Mutating a minibinder against L-ectoine synthase

Exposed strands and loops pose an awkward chemical problem: their backbone groups and charged side chains are already satisfied by water, so a binder must replace that water while also fitting the nonpolar side chains nearby. Here the site lay on L-ectoine synthase from Saccharopolyspora erythraea, and the binder was a helical protein of 89 residues. All structures and binding outcomes were computed, not measured.

Target sequence: MIVRTLEEIEDTDADIKTENWRSKRIVLAREKVGFSVHETTLYAGTVNDFWYANHIEAVFVFEGEGEITDKATGETHQLKPGSLYLLNNHDKHQVRPKTDMRTVCVFNPPVTGREVHDENGVYPVIVEDEEEAAS

Starting binder sequence: SEEYKILLKIFGGKKKLLDDLLEEVKELKEEYKDDPEEELMRVVRSMAFNFVDNMYYNEGIITKKQVEKIKKFLKDDDNLKRFIELADQ

Predicted structure:
């Protein structure tokens, strides 16, 4: 059993900060549970094109408001606390927060630790010791 | 064009990435055609910054150094204006 708080993740290598969003990586690929879980804040007034060619993503909005546009159809949906969207076809989409939007994101398969390993070699809260041992 | 070739080099030769990004810029230009230039520049910069961050953090098809190089280029207002003009090509 693993229990983590957002506070434990803050300012670690699992806390990714950009100009448009901040993502706190709570469950990572190295934990080998079949998914990753992130708390992501999308900042108000930003324009965010997302496309995940290798992942299915579910996003639950628990704070804030904004819009999501399906880039294939041009259809726009309003987002508010309690909204969920599922990107089950690797859908290109654009998110425009009206306020800071706080979300829980689940990726299947998990987002890898590649950005951590390839760039800095820094490990998150949990060290991966059980790689391909099951092969 | 010569500007396109310069930008393509900054984008690490990734033509499809640059072309996709320029297409998004074209869509924003139409959407913001009645807005002040400063507002168009703000939304284009926001969209482009996220676009390249996504290519690094989620797709792994460009490096962190390439992200920083592209962002440094686009932080310059004159460069951003040239970038926006290129989308009309």
């Amino acid at each position: 059993m693993i229990v983590r708080t957002l506070e434990e993740i803050e300012d670690t290598d699992a806390d990714i900060k950009t100009e448009n969003w901040r993502s706190k990586r709570i469950v990572l690929a190295r934990e080998k549970v079949g998914f990753s879980v992130h708390e992501t804040t999308l900042y108000a007034g930003t324009v965010n094109d997302f496309w995940y060619a290798n992942h299915i993503e579910a996003v639950f909005v628990f704070e804030g408001e904004g819009e999501i546009t399906d880039k294939a159809t041009g259809e726009t949906h309003q987002l508010k606390p309690g909204s969920l969207y599922l990107l089950n076809n690797h859908d290109k989409h654009q998110v425009r927060p009206k306020t800071d939007m706080r979300t829980v994101c689940v990726f299947n398969p998990p987002v890898t630790g590649r950005e951590v390993h390839d760039e800095n070699g820094v490990y998150p809260v949990i060290v991966e010791d059980e790689e391909e041992a099951a092969s | 064009s010569e500007e396109y070739k310069i930008l393509l080099k900054i984008f690490g030769g990734k033509k499809k990435l640059l072309d996709d990004l320029l297409e998004e810029v074209k869509e924003l230009k139409e959407e913001y055609k009645d807005d002040p230039e400063e507002e168009l520049m703000r939304v284009v910069r926001s969209m482009a910054f996220n676009f390249v961050d996504n290519m690094y953090y989620n797709e792994g098809i460009i490096t962190k150094k390439q992200v920083e190089k592209i962002k440094k280029f686009l932080k310059d207002d004159d460069n951003l204006k040239r970038f926006i003009e290129l989308a009309d090509q």

Each variant was made from the template, the best design so far, and compared with it. Mutations always refer to the binder.

Predicted affinity after p.Val43Met and p.Met47Gln stood far below that of the template. Both original side chains, on helix 3, had rested against target Val47. The variant could not be placed reliably, so disruption of this nonpolar patch was only a possible cause.

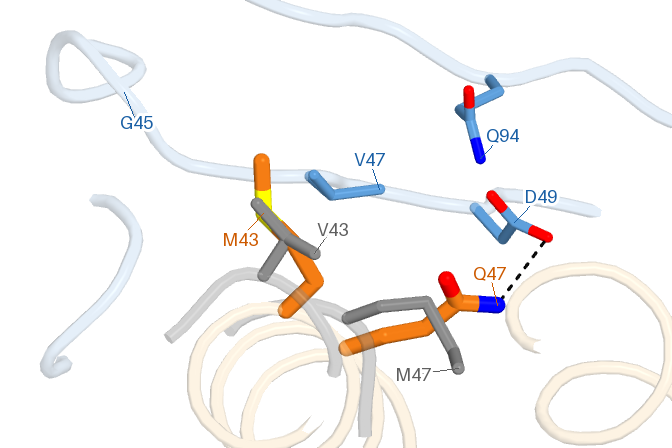
Mutations p.Val43Met and p.Met47Gln near target Gly45, Val47, Asp49 and Gln94, with old side chains gray, new ones orange and target residues blue. Dashes in these pictures mark polar contacts in a single prediction; a bond that most other predictions lack is treated as absent in the text.

The mutations p.Glu31Asp, p.Asn50Leu and p.Asn58Gln made modelled binding deteriorate sharply. Glu31, on helix 2, had formed a salt bridge with target Arg96. On helix 3, Asn50 had hydrogen-bonded to target Trp21 and the Asp49 backbone, and Asn58 to target Tyr52. A leucine side chain cannot form such bonds, but no dependable structure emerged to show which change mattered.

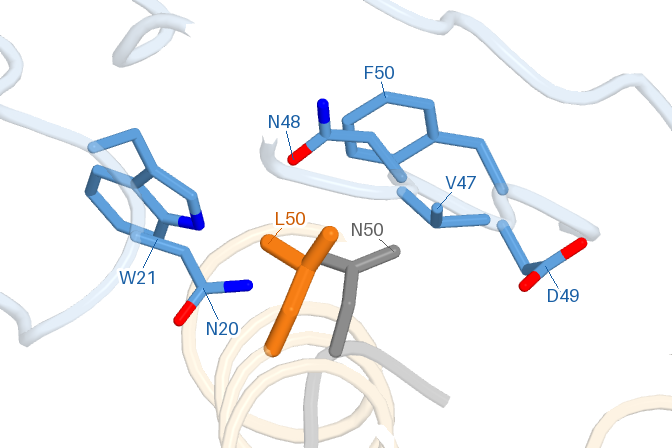
Mutation p.Asn50Leu with target Asn20, Trp21, Asp49 and Phe50.

The p.Phe49Leu, p.Asn50Gly and p.Glu59Gln variant was predicted to be a weaker binder than the template. Along helix 3, Leu49 lost the packing against target Glu19, and Gly50 only grazed target Asn20. The binder shifted, and the hydrogen bond from position 59 moved from the backbone of target Ala53 to that of Trp51. The smaller side chains probably left the interface underfilled.

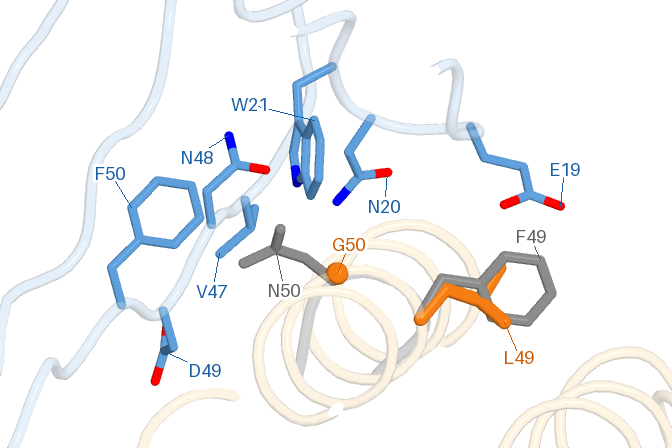
Mutations p.Phe49Leu and p.Asn50Gly with target Glu19, Asn20, Trp21 and Asp49.

With p.Glu24Trp, p.Leu28Tyr and p.Asn50Thr, computed binding weakened greatly. On helix 2, Glu24 had paired with target Lys71, and Leu28 had brushed target Arg96. Lost charge, added bulk or a branched residue at position 50 could each have contributed, but the modelled complex was too uncertain to tell.

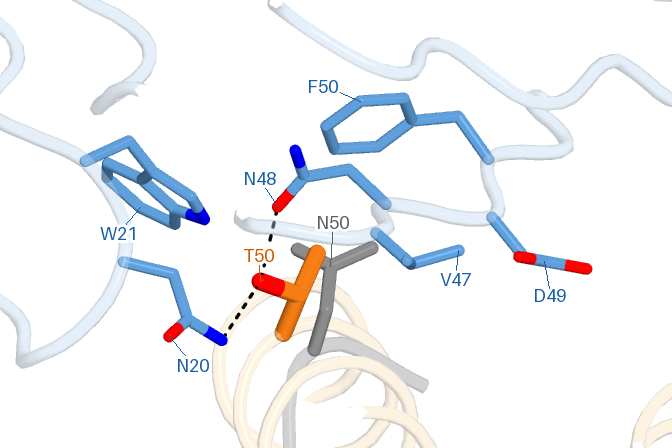
Mutation p.Asn50Thr with target Asn20, Trp21, Asn48 and Asp49.

When p.Met47Gln and p.Asn50Ser were introduced, the template remained the better predicted binder. Gln47 kept the packing on target Val47 and added hydrogen bonds to that residue's backbone and to target Asp49. Ser50 still bonded to the target's Asp49 backbone but no longer reached its Trp21 or Phe50. The binder moved, and the gains apparently did not cover the losses.

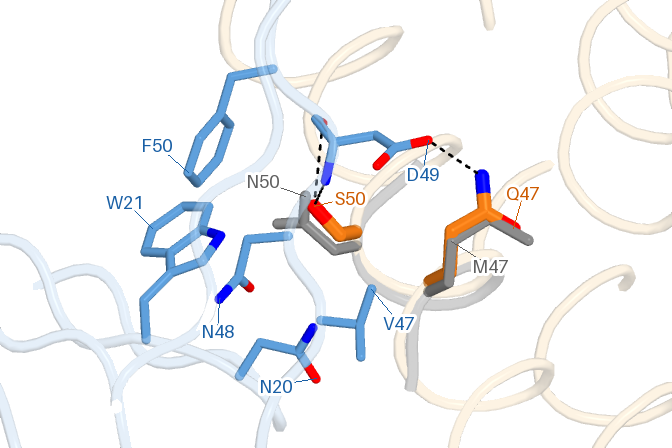
Mutations p.Met47Gln and p.Asn50Ser with target Trp21, Val47, Asn48 and Asp49.

Expected affinity after p.Glu39Lys and p.Met47Gln fell far below the template's. Position 39, on helix 3, had no lasting target contact before or after. Gln47 again bonded to target Asp49, but the binder shifted, separating its Glu24, Tyr32 and Arg42 from target Lys71, Arg96 and Gly45, respectively. One favorable bond seemed a poor exchange for these.

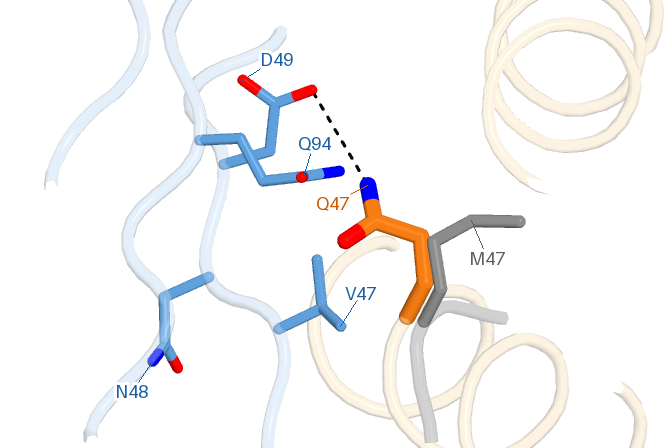
Mutation p.Met47Gln with target Val47, Asn48, Asp49 and Gln94.

Combining p.Asp20Glu, p.Met47Gln, p.Asn50Ser and p.Asn58Gly improved modelled binding slightly. Gln47 and Ser50 made the contacts seen when they were tried as a pair, so the difference lay with positions 20 and 58, singly or together. The longer Glu20, on helix 2, just reached target Lys92, while Gly58 gave up the hydrogen bond to target Tyr52. Removing that side chain may have let helix 3 settle, since binder Asn54 now packed against target Phe50. This variant became the template.

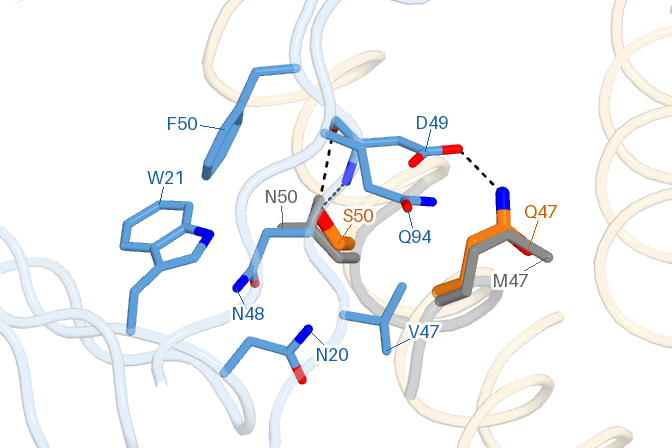
Mutations p.Met47Gln and p.Asn50Ser with target Val47, Asn48, Asp49 and Phe50.

The p.Val25Ser and p.Glu59Asn variant was a stronger predicted binder than the template. Position 25, on helix 2, made no persistent target contact in either form. Glu59 had touched target Tyr52 and bonded to the Ala53 backbone, whereas Asn59 bonded to the backbone of both target Trp51 and Ala53. An amide can both donate and accept hydrogen bonds, which plausibly suited this loop, though neither mutation was tested alone. The binder also shifted, bringing its Phe51 against target Asp49. Both mutations were kept.

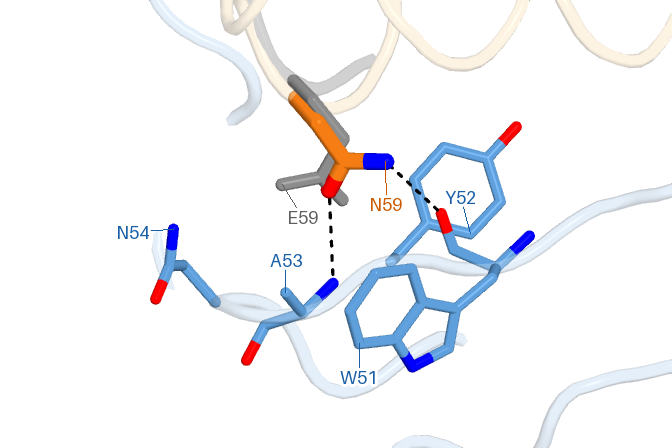
Mutation p.Glu59Asn with target Trp51, Tyr52 and Ala53.

With p.Lys14Leu, p.Lys15Tyr, p.Ser46Gln and p.Tyr57Leu, predicted binding weakened drastically. Neither lysine had held the target. On helix 3, however, Ser46 had hydrogen-bonded to target Asn20 and the Val47 backbone, and Tyr57 had lain against target Ile16 and Trp21. Crowding at position 46 or loss of the ring was a plausible cause, with no trustworthy structure to confirm it.

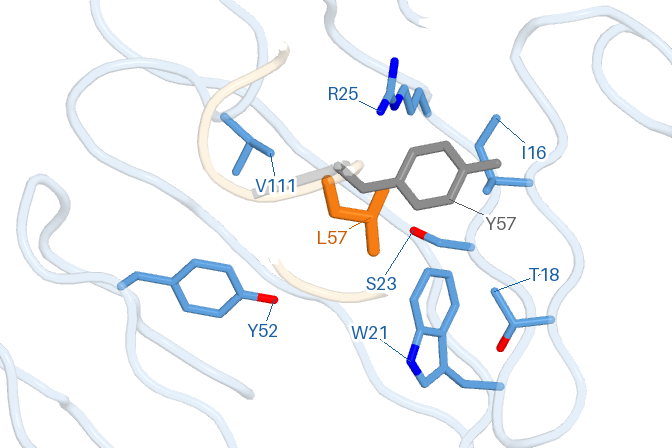
Mutation p.Tyr57Leu with target Ile16, Thr18, Trp21 and Tyr52.

Once p.Tyr56Asn and p.Gly60Leu were made, the template was by far the better modelled binder. Tyr56, on helix 3, had only skimmed target Arg114 and Glu115, and Gly60, in the following loop, target Tyr123. Such faint contacts did not explain the result, and the variant's placement was uncertain. The loop may have needed glycine's backbone freedom.

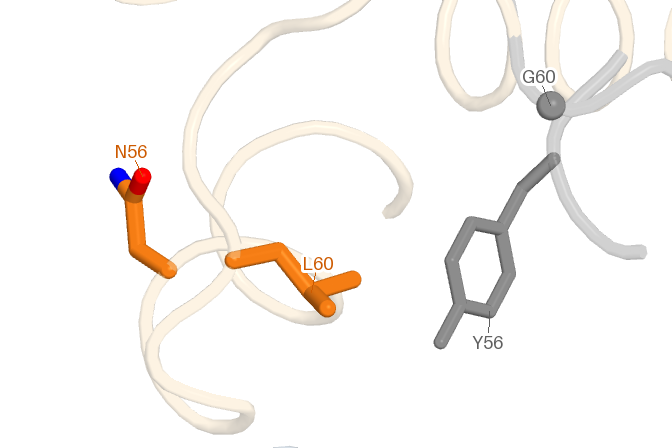
Mutations p.Tyr56Asn and p.Gly60Leu, with the old binder overlaid on the new pose.

Computed affinity after p.Glu3Val, p.Glu27Lys and p.Ile62Leu stood slightly above the template's. Position 27, on helix 2, lost its salt bridge to target Lys71, and neither position 3 on helix 1 nor loop position 62 engaged the target. Any benefit was probably indirect: binder Glu24 gained packing against target Lys71, and binder Met55 against target Trp51. All three mutations entered the template.

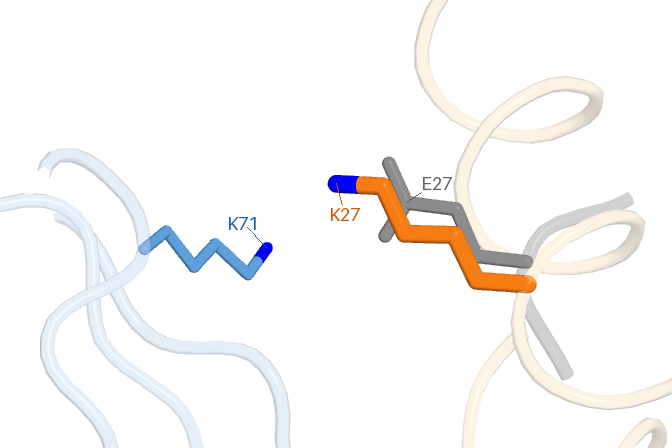
Mutation p.Glu27Lys with target Lys71.

The set p.Glu24Lys, p.Leu28Val and p.Tyr32Gln made predicted binding deteriorate severely. Leu28 and Tyr32 had been in only light contact with target Arg96, but Glu24 had formed a salt bridge with target Lys71. Reversing its charge might have turned attraction into repulsion, although no reliable complex was obtained.

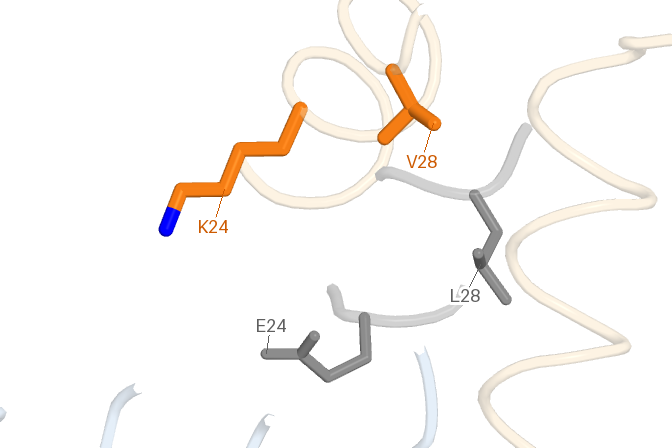
Mutations p.Glu24Lys and p.Leu28Val, with the old binder overlaid on the new pose.

The p.Ser46Phe, p.Asn54Ile, p.Met55Tyr and p.Gln66Asn variant was expected to bind much more weakly than the template. Asn54 and Met55, on helix 3, had packed against target Trp51, with Asn54 also bonding to its backbone, while Gln66 on helix 4 had no regular partner. The variant found no convincing position, perhaps because nonpolar side chains at 46 and 54 could not replace the hydrogen bonds.

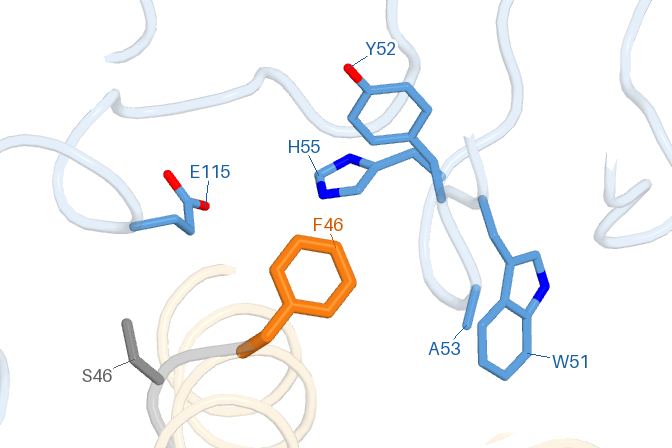
Mutation p.Ser46Phe with target Trp51, Tyr52 and His55, the old binder overlaid on the new pose.

With p.Glu24Asp, p.Gln47Met and p.Asn59Met, modelled binding weakened. Asp24 kept the salt bridge to target Lys71. Both methionines packed against the target but lost the side-chain hydrogen bonds to its Asp49 and its Trp51 and Ala53 backbone. The binder shifted, and its Asn54 and Met55 lost their packing on target Trp51. Nonpolar contact seemed an incomplete substitute for the amides.

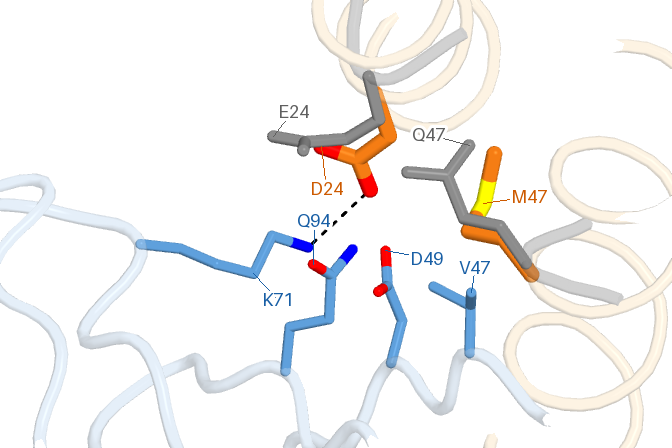
Mutations p.Glu24Asp and p.Gln47Met with target Val47, Asp49, Lys71 and Gln94.

When p.Glu24Tyr, p.Tyr32Glu, p.Ser46Thr and p.Thr63Asn were applied, the template was predicted to bind far better than the variant. Tyr32 and the loop residue Thr63 had offered little or no contact. Losing Glu24's charge, or adding a methyl group where Ser46 met target Asn20 and Val47, seemed likelier causes, but the binding mode was unresolved.

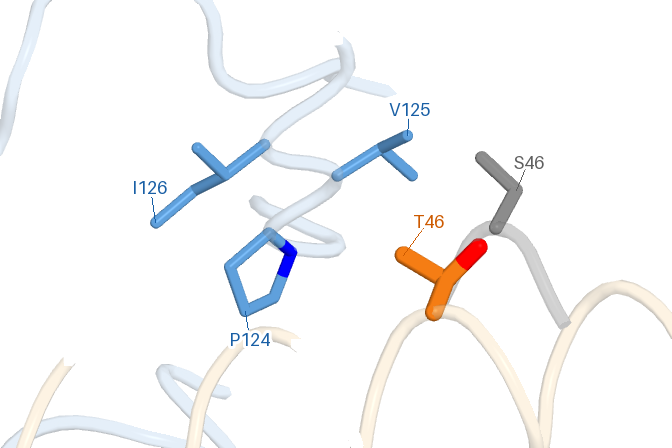
Mutation p.Ser46Thr with target Pro124, Val125 and Ile126, the old binder overlaid on the new pose.

The best design carried p.Glu3Val, p.Asp20Glu, p.Val25Ser, p.Glu27Lys, p.Met47Gln, p.Asn50Ser, p.Asn58Gly, p.Glu59Asn and p.Ile62Leu. Its interface was modelled with confidence, and its predicted binding was far better than that of the starting binder.

Final sequence: SEVYKILLKIFGGKKKLLDELLEESKKLKEEYKDDPEEELMRVVRSQAFSFVDNMYYGNGILTKKQVEKIKKFLKDDDNLKRFIELADQ

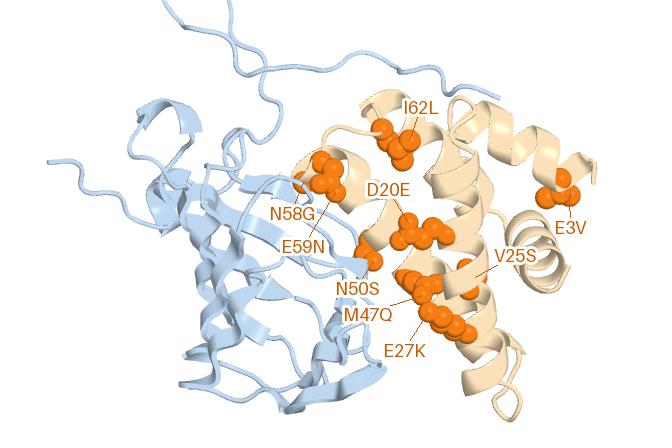
The final complex, with the target pale blue, the binder pale orange and side chains that differ from the start as orange spheres.

Overall, the predictions favored a helix offering compact polar side chains to the target's backbone between Val47 and Ala53: serine at binder positions 46 and 50, and asparagine at 54 and 59. Binder Gln47 added a hydrogen bond to target Asp49, though it and Ser50 were favored only alongside other mutations. Packing surrounded these bonds, with binder Val43 on target Val47, Met55 on target Trp51, and Tyr57 on target Ile16 and Trp21. Binder glutamates 20, 24 and 31 met target Lys92, Lys71 and Arg96, and binder lysines 71 and 75 met target Glu19.

The predictions disfavored variants that enlarged binder Ser46, removed the negative charge at 24, put nonpolar side chains at 50, 54 or 59, or replaced Tyr56, Tyr57 or Gly60. Because mutations always came in groups, each of these cautions remained an inference.